How does a small helical protein grip a surface made largely of alanine, proline, glycine and leucine, with exposed backbone and charged side chains close by? Such a site offers nonpolar groups to cover, but also polar ones that need partners once water is displaced.

The target is 2-C-methyl-D-erythritol 4-phosphate cytidylyltransferase from Cereibacter sphaeroides: MTTAAIIVAAGRGTRAGGDLPKQWQPLAGRPVLAHTLAAFRAAAGVSRTLLVIHPDDRARAEALPGVAEGKVELVEGGASRDASVRNALEALAGAGIERVLIHDGARPLVAPGLIARTLAALESAPGAAPAVPVSDALWRGEGGRVVGTQDRTGLFRAQTPQAFRYEAILAAHRAHPGGAADDVEVARAAGLEVAIVEGCEDNLKVTYPGDFARAERLLALAAGL

The binder starts as this 63-residue miniprotein: MTDTEALYLIYQYKKYIMENPNNKSYRENALELFKEALDDIEDEEVLELLRATIKEIEEELAK

Backbone model:
Amino acid sequence: MTTAAIIVAAGRGTRAGGDLPKQWQPLAGRPVLAHTLAAFRAAAGVSRTLLVIHPDDRARAEALPGVAEGKVELVEGGASRDASVRNALEALAGAGIERVLIHDGARPLVAPGLIARTLAALESAPGAAPAVPVSDALWRGEGGRVVGTQDRTGLFRAQTPQAFRYEAILAAHRAHPGGAADDVEVARAAGLEVAIVEGCEDNLKVTYPGDFARAERLLALAAGL
Amino acid sequence: MTDTEALYLIYQYKKYIMENPNNKSYRENALELFKEALDDIEDEEVLELLRATIKEIEEELAK
């Protein structure tokens, strides 16, 4: 089955510090996004990779490994995450793509096994996504006080890549009013079942300065350093 | 690609292929990436491991 990866990297947030958005900041001497792209270059069954960028980042993106060689295709993002994903889905229209993986550009340490089991779950559902069970107690807070608790039974922390049958998720995005937090929300609004697959704590989204330090340590440990 | 990145990717490759030894698509994609990395790697021990990994993949794909 023909599979495309959509890497979402159009955000302009600088919550990680500095003048660059988090996906462009260095991790082990290269942009976070370079690591993310390498993971999908190796991924089983992925034949096309689309990188969704802010228009202001085009020159920077053209310097990434694989872009000049035609291994990574650039798509300009929209006003929101869901608009950016839709732009990439529309760019694939008529290309014979059967499955898509939609992935946060700021998740550089996604393992090949996680990608593979997420795709495999599409045999039994129109959508699949990795998640980690909530293990800590959950509270509702107001004004610096705990005002309630939440039963964590059956609750998960969502991750990417989120996998879908292409035509189903394209139709779901076309029908969706916008403002979704992720593509599982879009799929669910269209009535698509989404299977939960086993996620991984090491598949972190690099957002804050502490996340960079953790990602650096994970790279070093895997490298035997 | 840096020496650390190459070691990380080799680790991920070996971990995955141990459990999925017949995944030709993964081997083909990893091979292409590892061959590209040869021009970037400076550490001789990392180069030695990278070359050995490439040879192993090429031998497996030839079966």

All structures and effects here come from a prediction model, and real binding may differ. Each mutant is compared with the parent sequence, the best design so far. The residues being replaced are always the binder's.

Problem: How does T2I alter the interaction between binder and target?

Solution: The predicted interaction is greatly diminished. T2, in the loop before helix 1, rests against target R30, and isoleucine touches both R30 and A28. Added contact does not explain the loss; perhaps this spot prefers a small polar group.

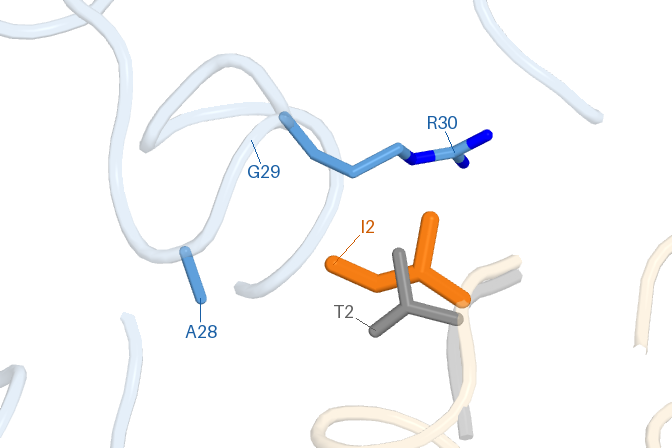
T2I near target A28, G29 and R30, with the old side chain gray, the new one orange and target residues blue. Only one of the repeated predictions is pictured each time, with dashes for its possible hydrogen bonds; a bond that most other predictions lack is treated as absent in the text.

Problem: Is Y11F likely to make the binder stickier?

Solution: No, predicted binding is about unchanged. Either ring on helix 1 lies against target A222, so the hydroxyl seems dispensable. Binder T4 loses touch with target L219 at no evident cost.

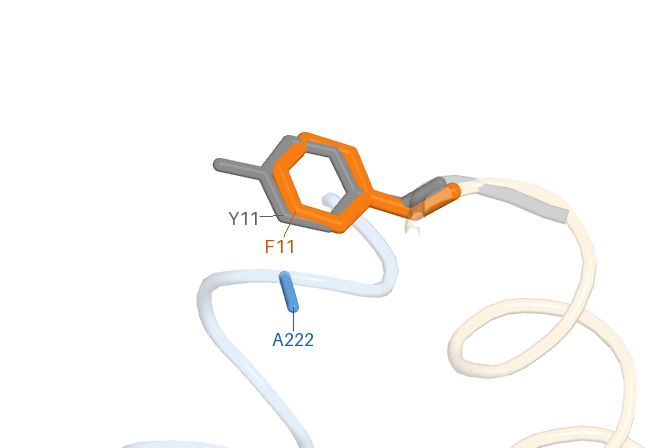
Y11F beside target A222.

Problem: What is the binding outcome of E36Y?

Solution: A predicted reduction. E36, on helix 2, forms a salt bridge with target R41. Tyrosine leans against R41 and hydrogen-bonds to target E69, while binder T4 leaves target L219. The new contacts apparently cannot make up for the lost charge pair.

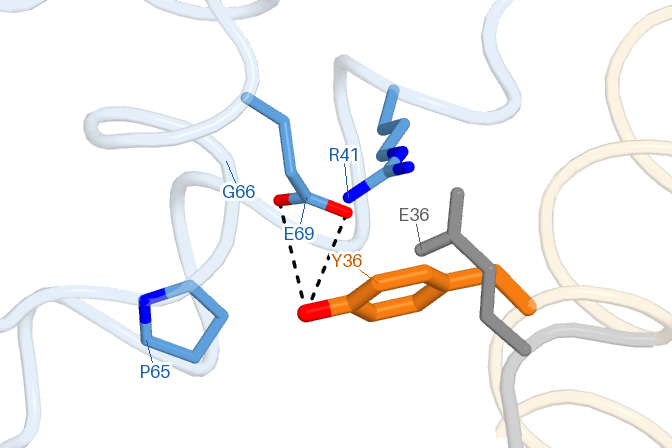
E36Y among target R41, P65, G66 and E69.

Problem: What does Y8H do to the interaction?

Solution: It is sharply diminished in the model. Y8, on helix 1, meets target L109, L219 and A222 and hydrogen-bonds to the L109 backbone. Histidine keeps L219 and A222 but loses L109 entirely, suggesting that it is too small or too polar for this patch.

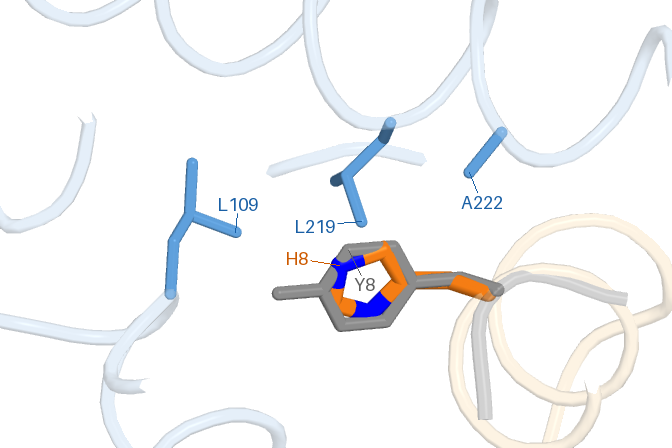
Y8H with target L109, L219 and A222.

Problem: Is the binder likely to be stickier with A30I?

Solution: Yes, it is predicted to be stickier. Alanine on helix 2 only grazes target A42, whereas isoleucine settles against it, and binder L33 gains contact with target A38 and A42. The larger nonpolar group probably fills space that the target's short side chains leave open. A30I joins the parent sequence.

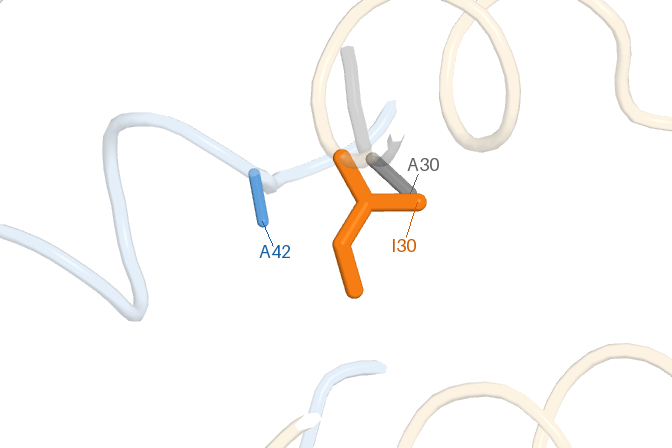
A30I beside target A42.

Problem: What outcome follows from L9K?

Solution: A reduction in computed binding. L9, on helix 1, only brushes target A38, and lysine makes fuller contact. Binder T2 and Q12 gain hydrogen bonds to the target backbone, but binder Y26, I30 and L33 lose target A44, A42 and A38, respectively. A charge here may unsettle the nonpolar packing of helix 2.

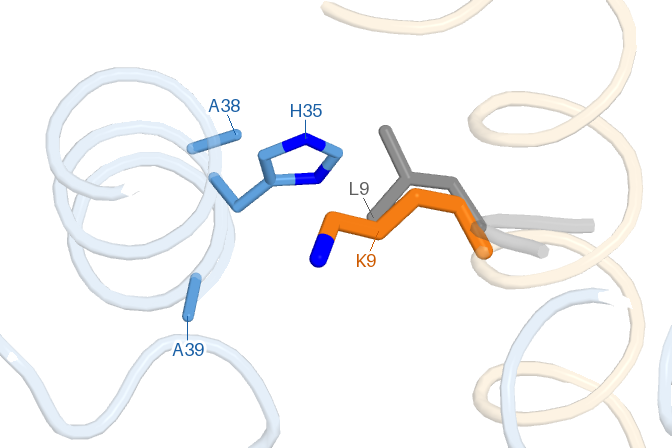
L9K near target H35, A38 and A39.

Problem: How does Q12V alter the interaction?

Solution: It leaves the predicted interaction essentially unaltered. Glutamine and valine on helix 1 both touch target P112, so the amide seems unnecessary. Binder T2 gains contacts with target A28 and G29, possibly offsetting those that binder S25 and Y26 lose with target G45 and A44.

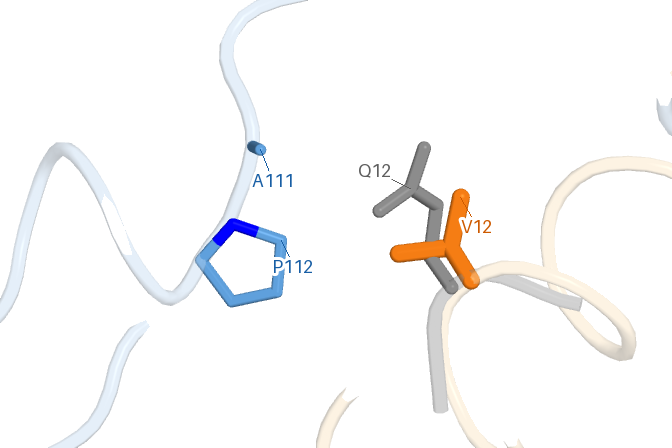
Q12V next to target A111 and P112.

Problem: Should L7F make the binder stickier?

Solution: No, the model expects it to be less sticky. Leucine on helix 1 contacts target A223, and so does phenylalanine. The ring finds no new partner, and the contacts leave the decline unexplained.

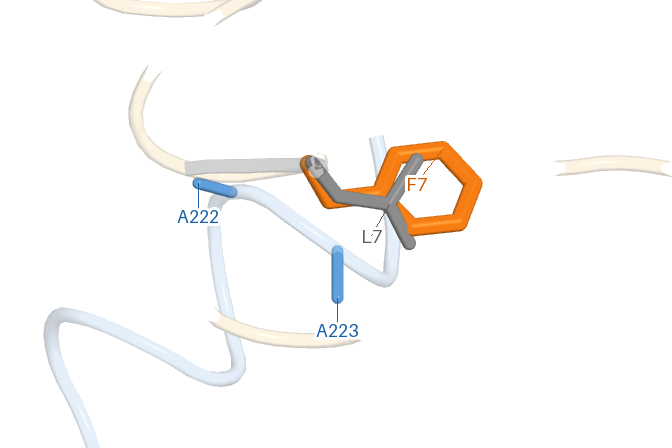
L7F facing target A222 and A223.

Problem: What is the binding outcome of E36L?

Solution: A predicted reduction. The salt bridge to target R41 gives way to a glancing touch, and binder Y26 loses target A44. Like tyrosine, leucine has no negative charge to offer the arginine, which probably accounts for the drop.

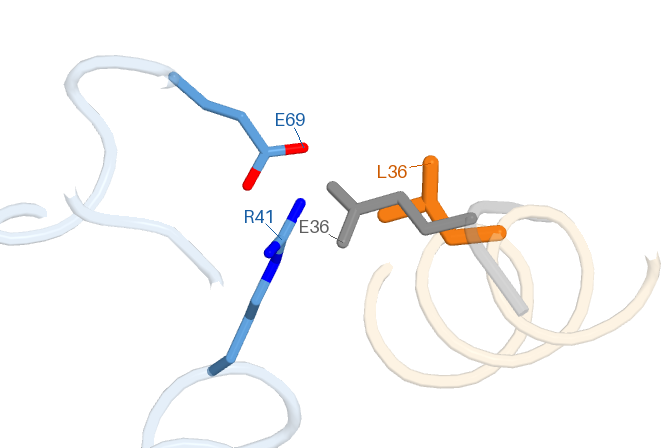
E36L near target R41 and E69.

Problem: How does N22D affect the interaction?

Solution: The modelled interaction is much the same. This position lies in the loop between helices 1 and 2, where neither asparagine nor aspartate makes lasting contact with the target.

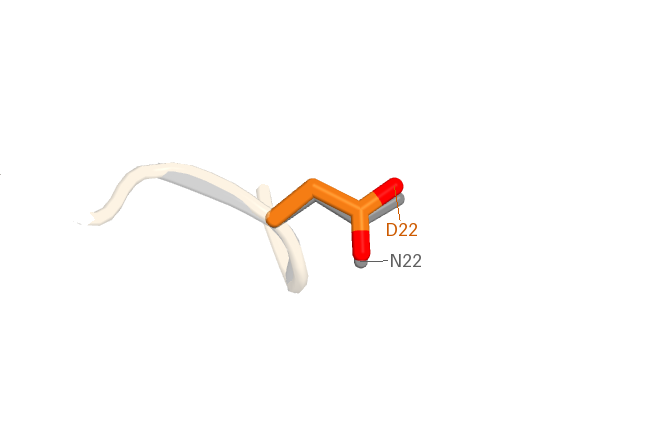
N22D, with no target residue close enough to be drawn.

Problem: Is E5F likely to make the binder stickier?

Solution: No, predicted binding is about unchanged. E5, on helix 1, forms a salt bridge with target R30 and a hydrogen bond with H35. Phenylalanine gives these up and lies against H35, A38 and L219, while binder T2 gains target A28 and G29. This looks like an even trade of polar contacts for nonpolar ones.

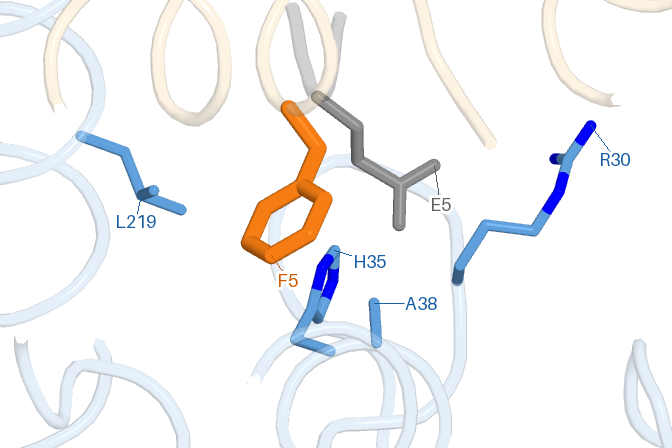
E5F among target R30, H35, A38 and L219.

Problem: What does Y26L mean for binding?

Solution: A large predicted reduction. Y26, on helix 2, spans target A42, A44 and P112. With leucine, the model cannot place the binder reliably, so there are no new contacts to interpret. The broad ring may be needed to bridge these separate stretches of the target.

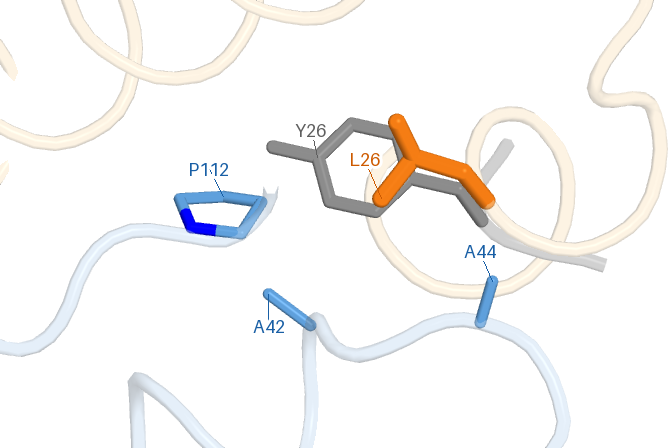
Y26L with target A42, A44 and P112.

Problem: How does Y8W alter the interaction?

Solution: The predicted interaction is essentially unaltered. Tryptophan covers target L109, L219 and A222 as tyrosine does, and binder T4 gains target A28. In this parent sequence, Y8 shows no hydrogen bond to L109. Taken with Y8H, this suggests that a large ring reaching L109 matters more than the hydroxyl.

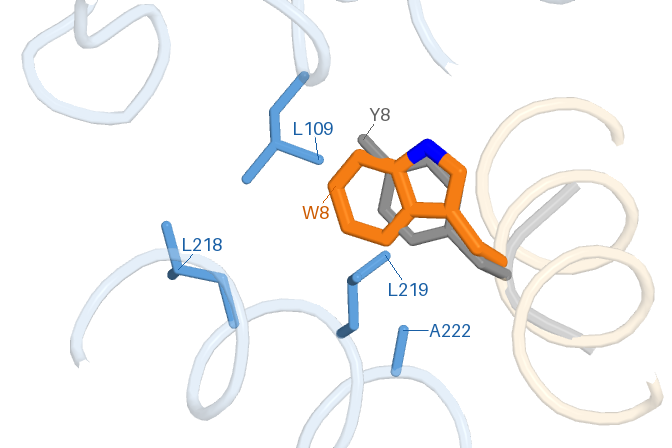
Y8W against target L109, L218, L219 and A222.

Problem: Would M18Y make the binder stickier?

Solution: No, computed binding hardly moves. Neither methionine nor tyrosine at this helix 1 position holds a contact with the target, so the ring presumably has nothing to grip.

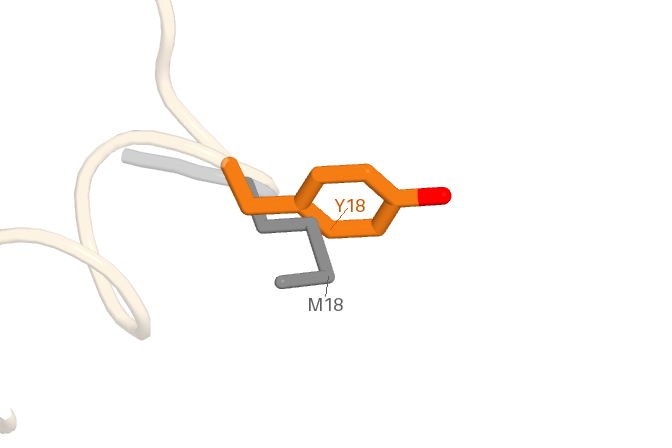
M18Y, with no target residue close enough to be drawn.

Problem: What is the binding outcome of Y16F?

Solution: A predicted improvement. Y16, on helix 1, touches target P112 and G113. Phenylalanine keeps both and reaches A116, a contact tyrosine makes in the starting design but lacks in this parent sequence. Binder N29 also gains a hydrogen bond to the backbone of target V46. Without its hydroxyl, the ring may sit more comfortably on this nonpolar surface. Y16F joins A30I in the parent sequence.

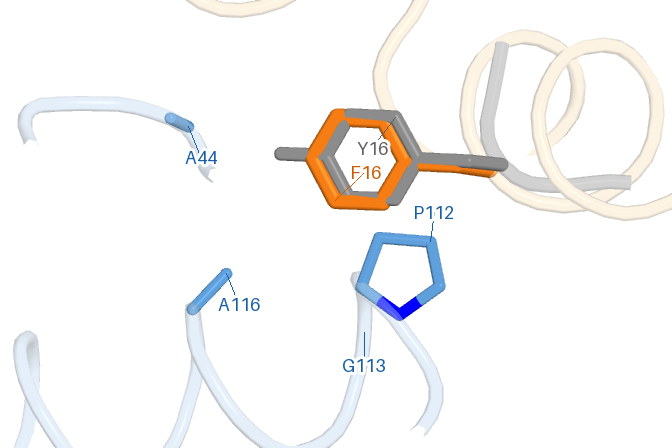
Y16F beside target A44, P112, G113 and A116.

Problem: What does N29M do to the interaction?

Solution: It is greatly diminished in the prediction. N29, on helix 2, touches target A42 and hydrogen-bonds to the backbone of A43 and V46. Methionine touches A42 and A43 but makes no such bonds. Binder F16 gains target A44, yet binder T4, S25 and Y26 lose target L225, G45 and A42, respectively. The amide probably holds helix 2 in register with this target loop.

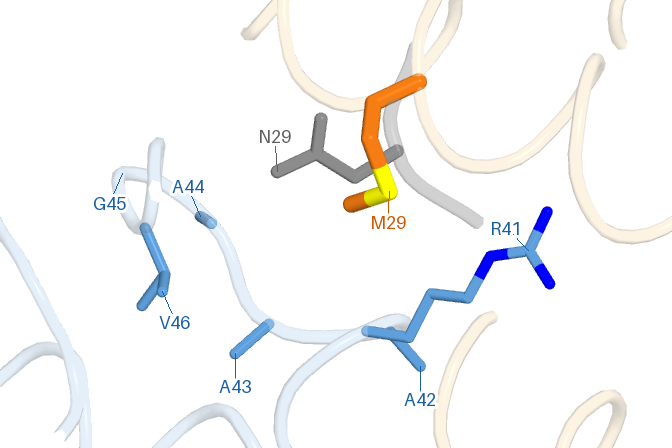
N29M along target residues R41 to V46.

Problem: Is E36I likely to make the binder stickier?

Solution: No, it is predicted to be less sticky. Isoleucine only skims target R41, and the salt bridge is gone. Binder T4 and S25 pick up target L219 and A44, but binder N29 loses its bond to target V46. Tyrosine, leucine and isoleucine all fall short here, pointing to the missing charge as the common cause.

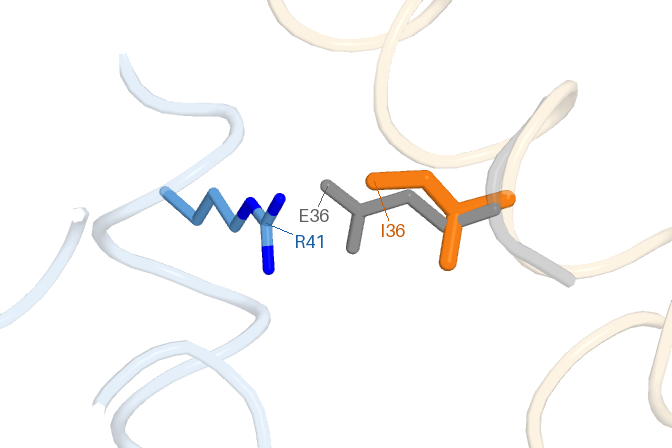
E36I beside target R41.

Problem: What outcome follows from R51K?

Solution: No meaningful shift in predicted binding. The replacement keeps a positive charge on helix 3, and neither side chain steadily engages the target.

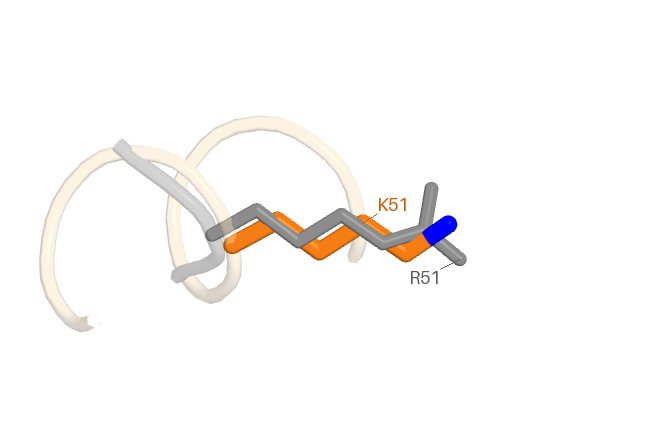
R51K, with no target residue close enough to be drawn.

The best design is A30I+Y16F, with a confidently modelled interface and far better predicted binding than the start: MTDTEALYLIYQYKKFIMENPNNKSYRENILELFKEALDDIEDEEVLELLRATIKEIEEELAK

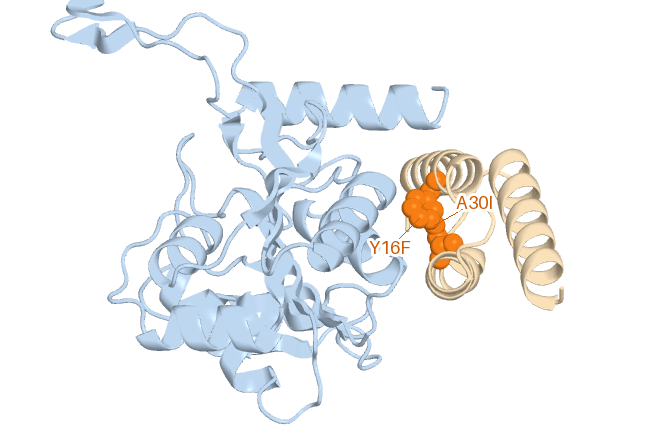
The final complex, with the target pale blue, the binder pale orange and the side chains of A30I+Y16F as orange spheres.

So what does this target want? The predictions favor nonpolar cover from helices 1 and 2. That means tyrosine or tryptophan at binder position 8 over target L109, L219 and A222, phenylalanine at 16 over P112, G113 and A116, and tyrosine at 26 across A42, A44 and P112. Isoleucine at 30 meets target A42, with binder L33 alongside on target A38, R41 and A42.

They also favor well-placed polar partners: asparagine at binder position 29 for the backbone of target A43 and V46, and glutamate at 36 for target R41. Binder positions 5, 11 and 12 tolerate the alternatives tried, while the replacements at 18, 22 and 51, which lack steady target contact, make little difference.

The predictions argue against smaller side chains at 8 and 26, methionine at 29, uncharged replacements at 36, lysine at 9, phenylalanine at 7 and isoleucine at 2. Added nonpolar bulk appears useful where it fills a gap, and costly where it displaces a polar partner without enough in return.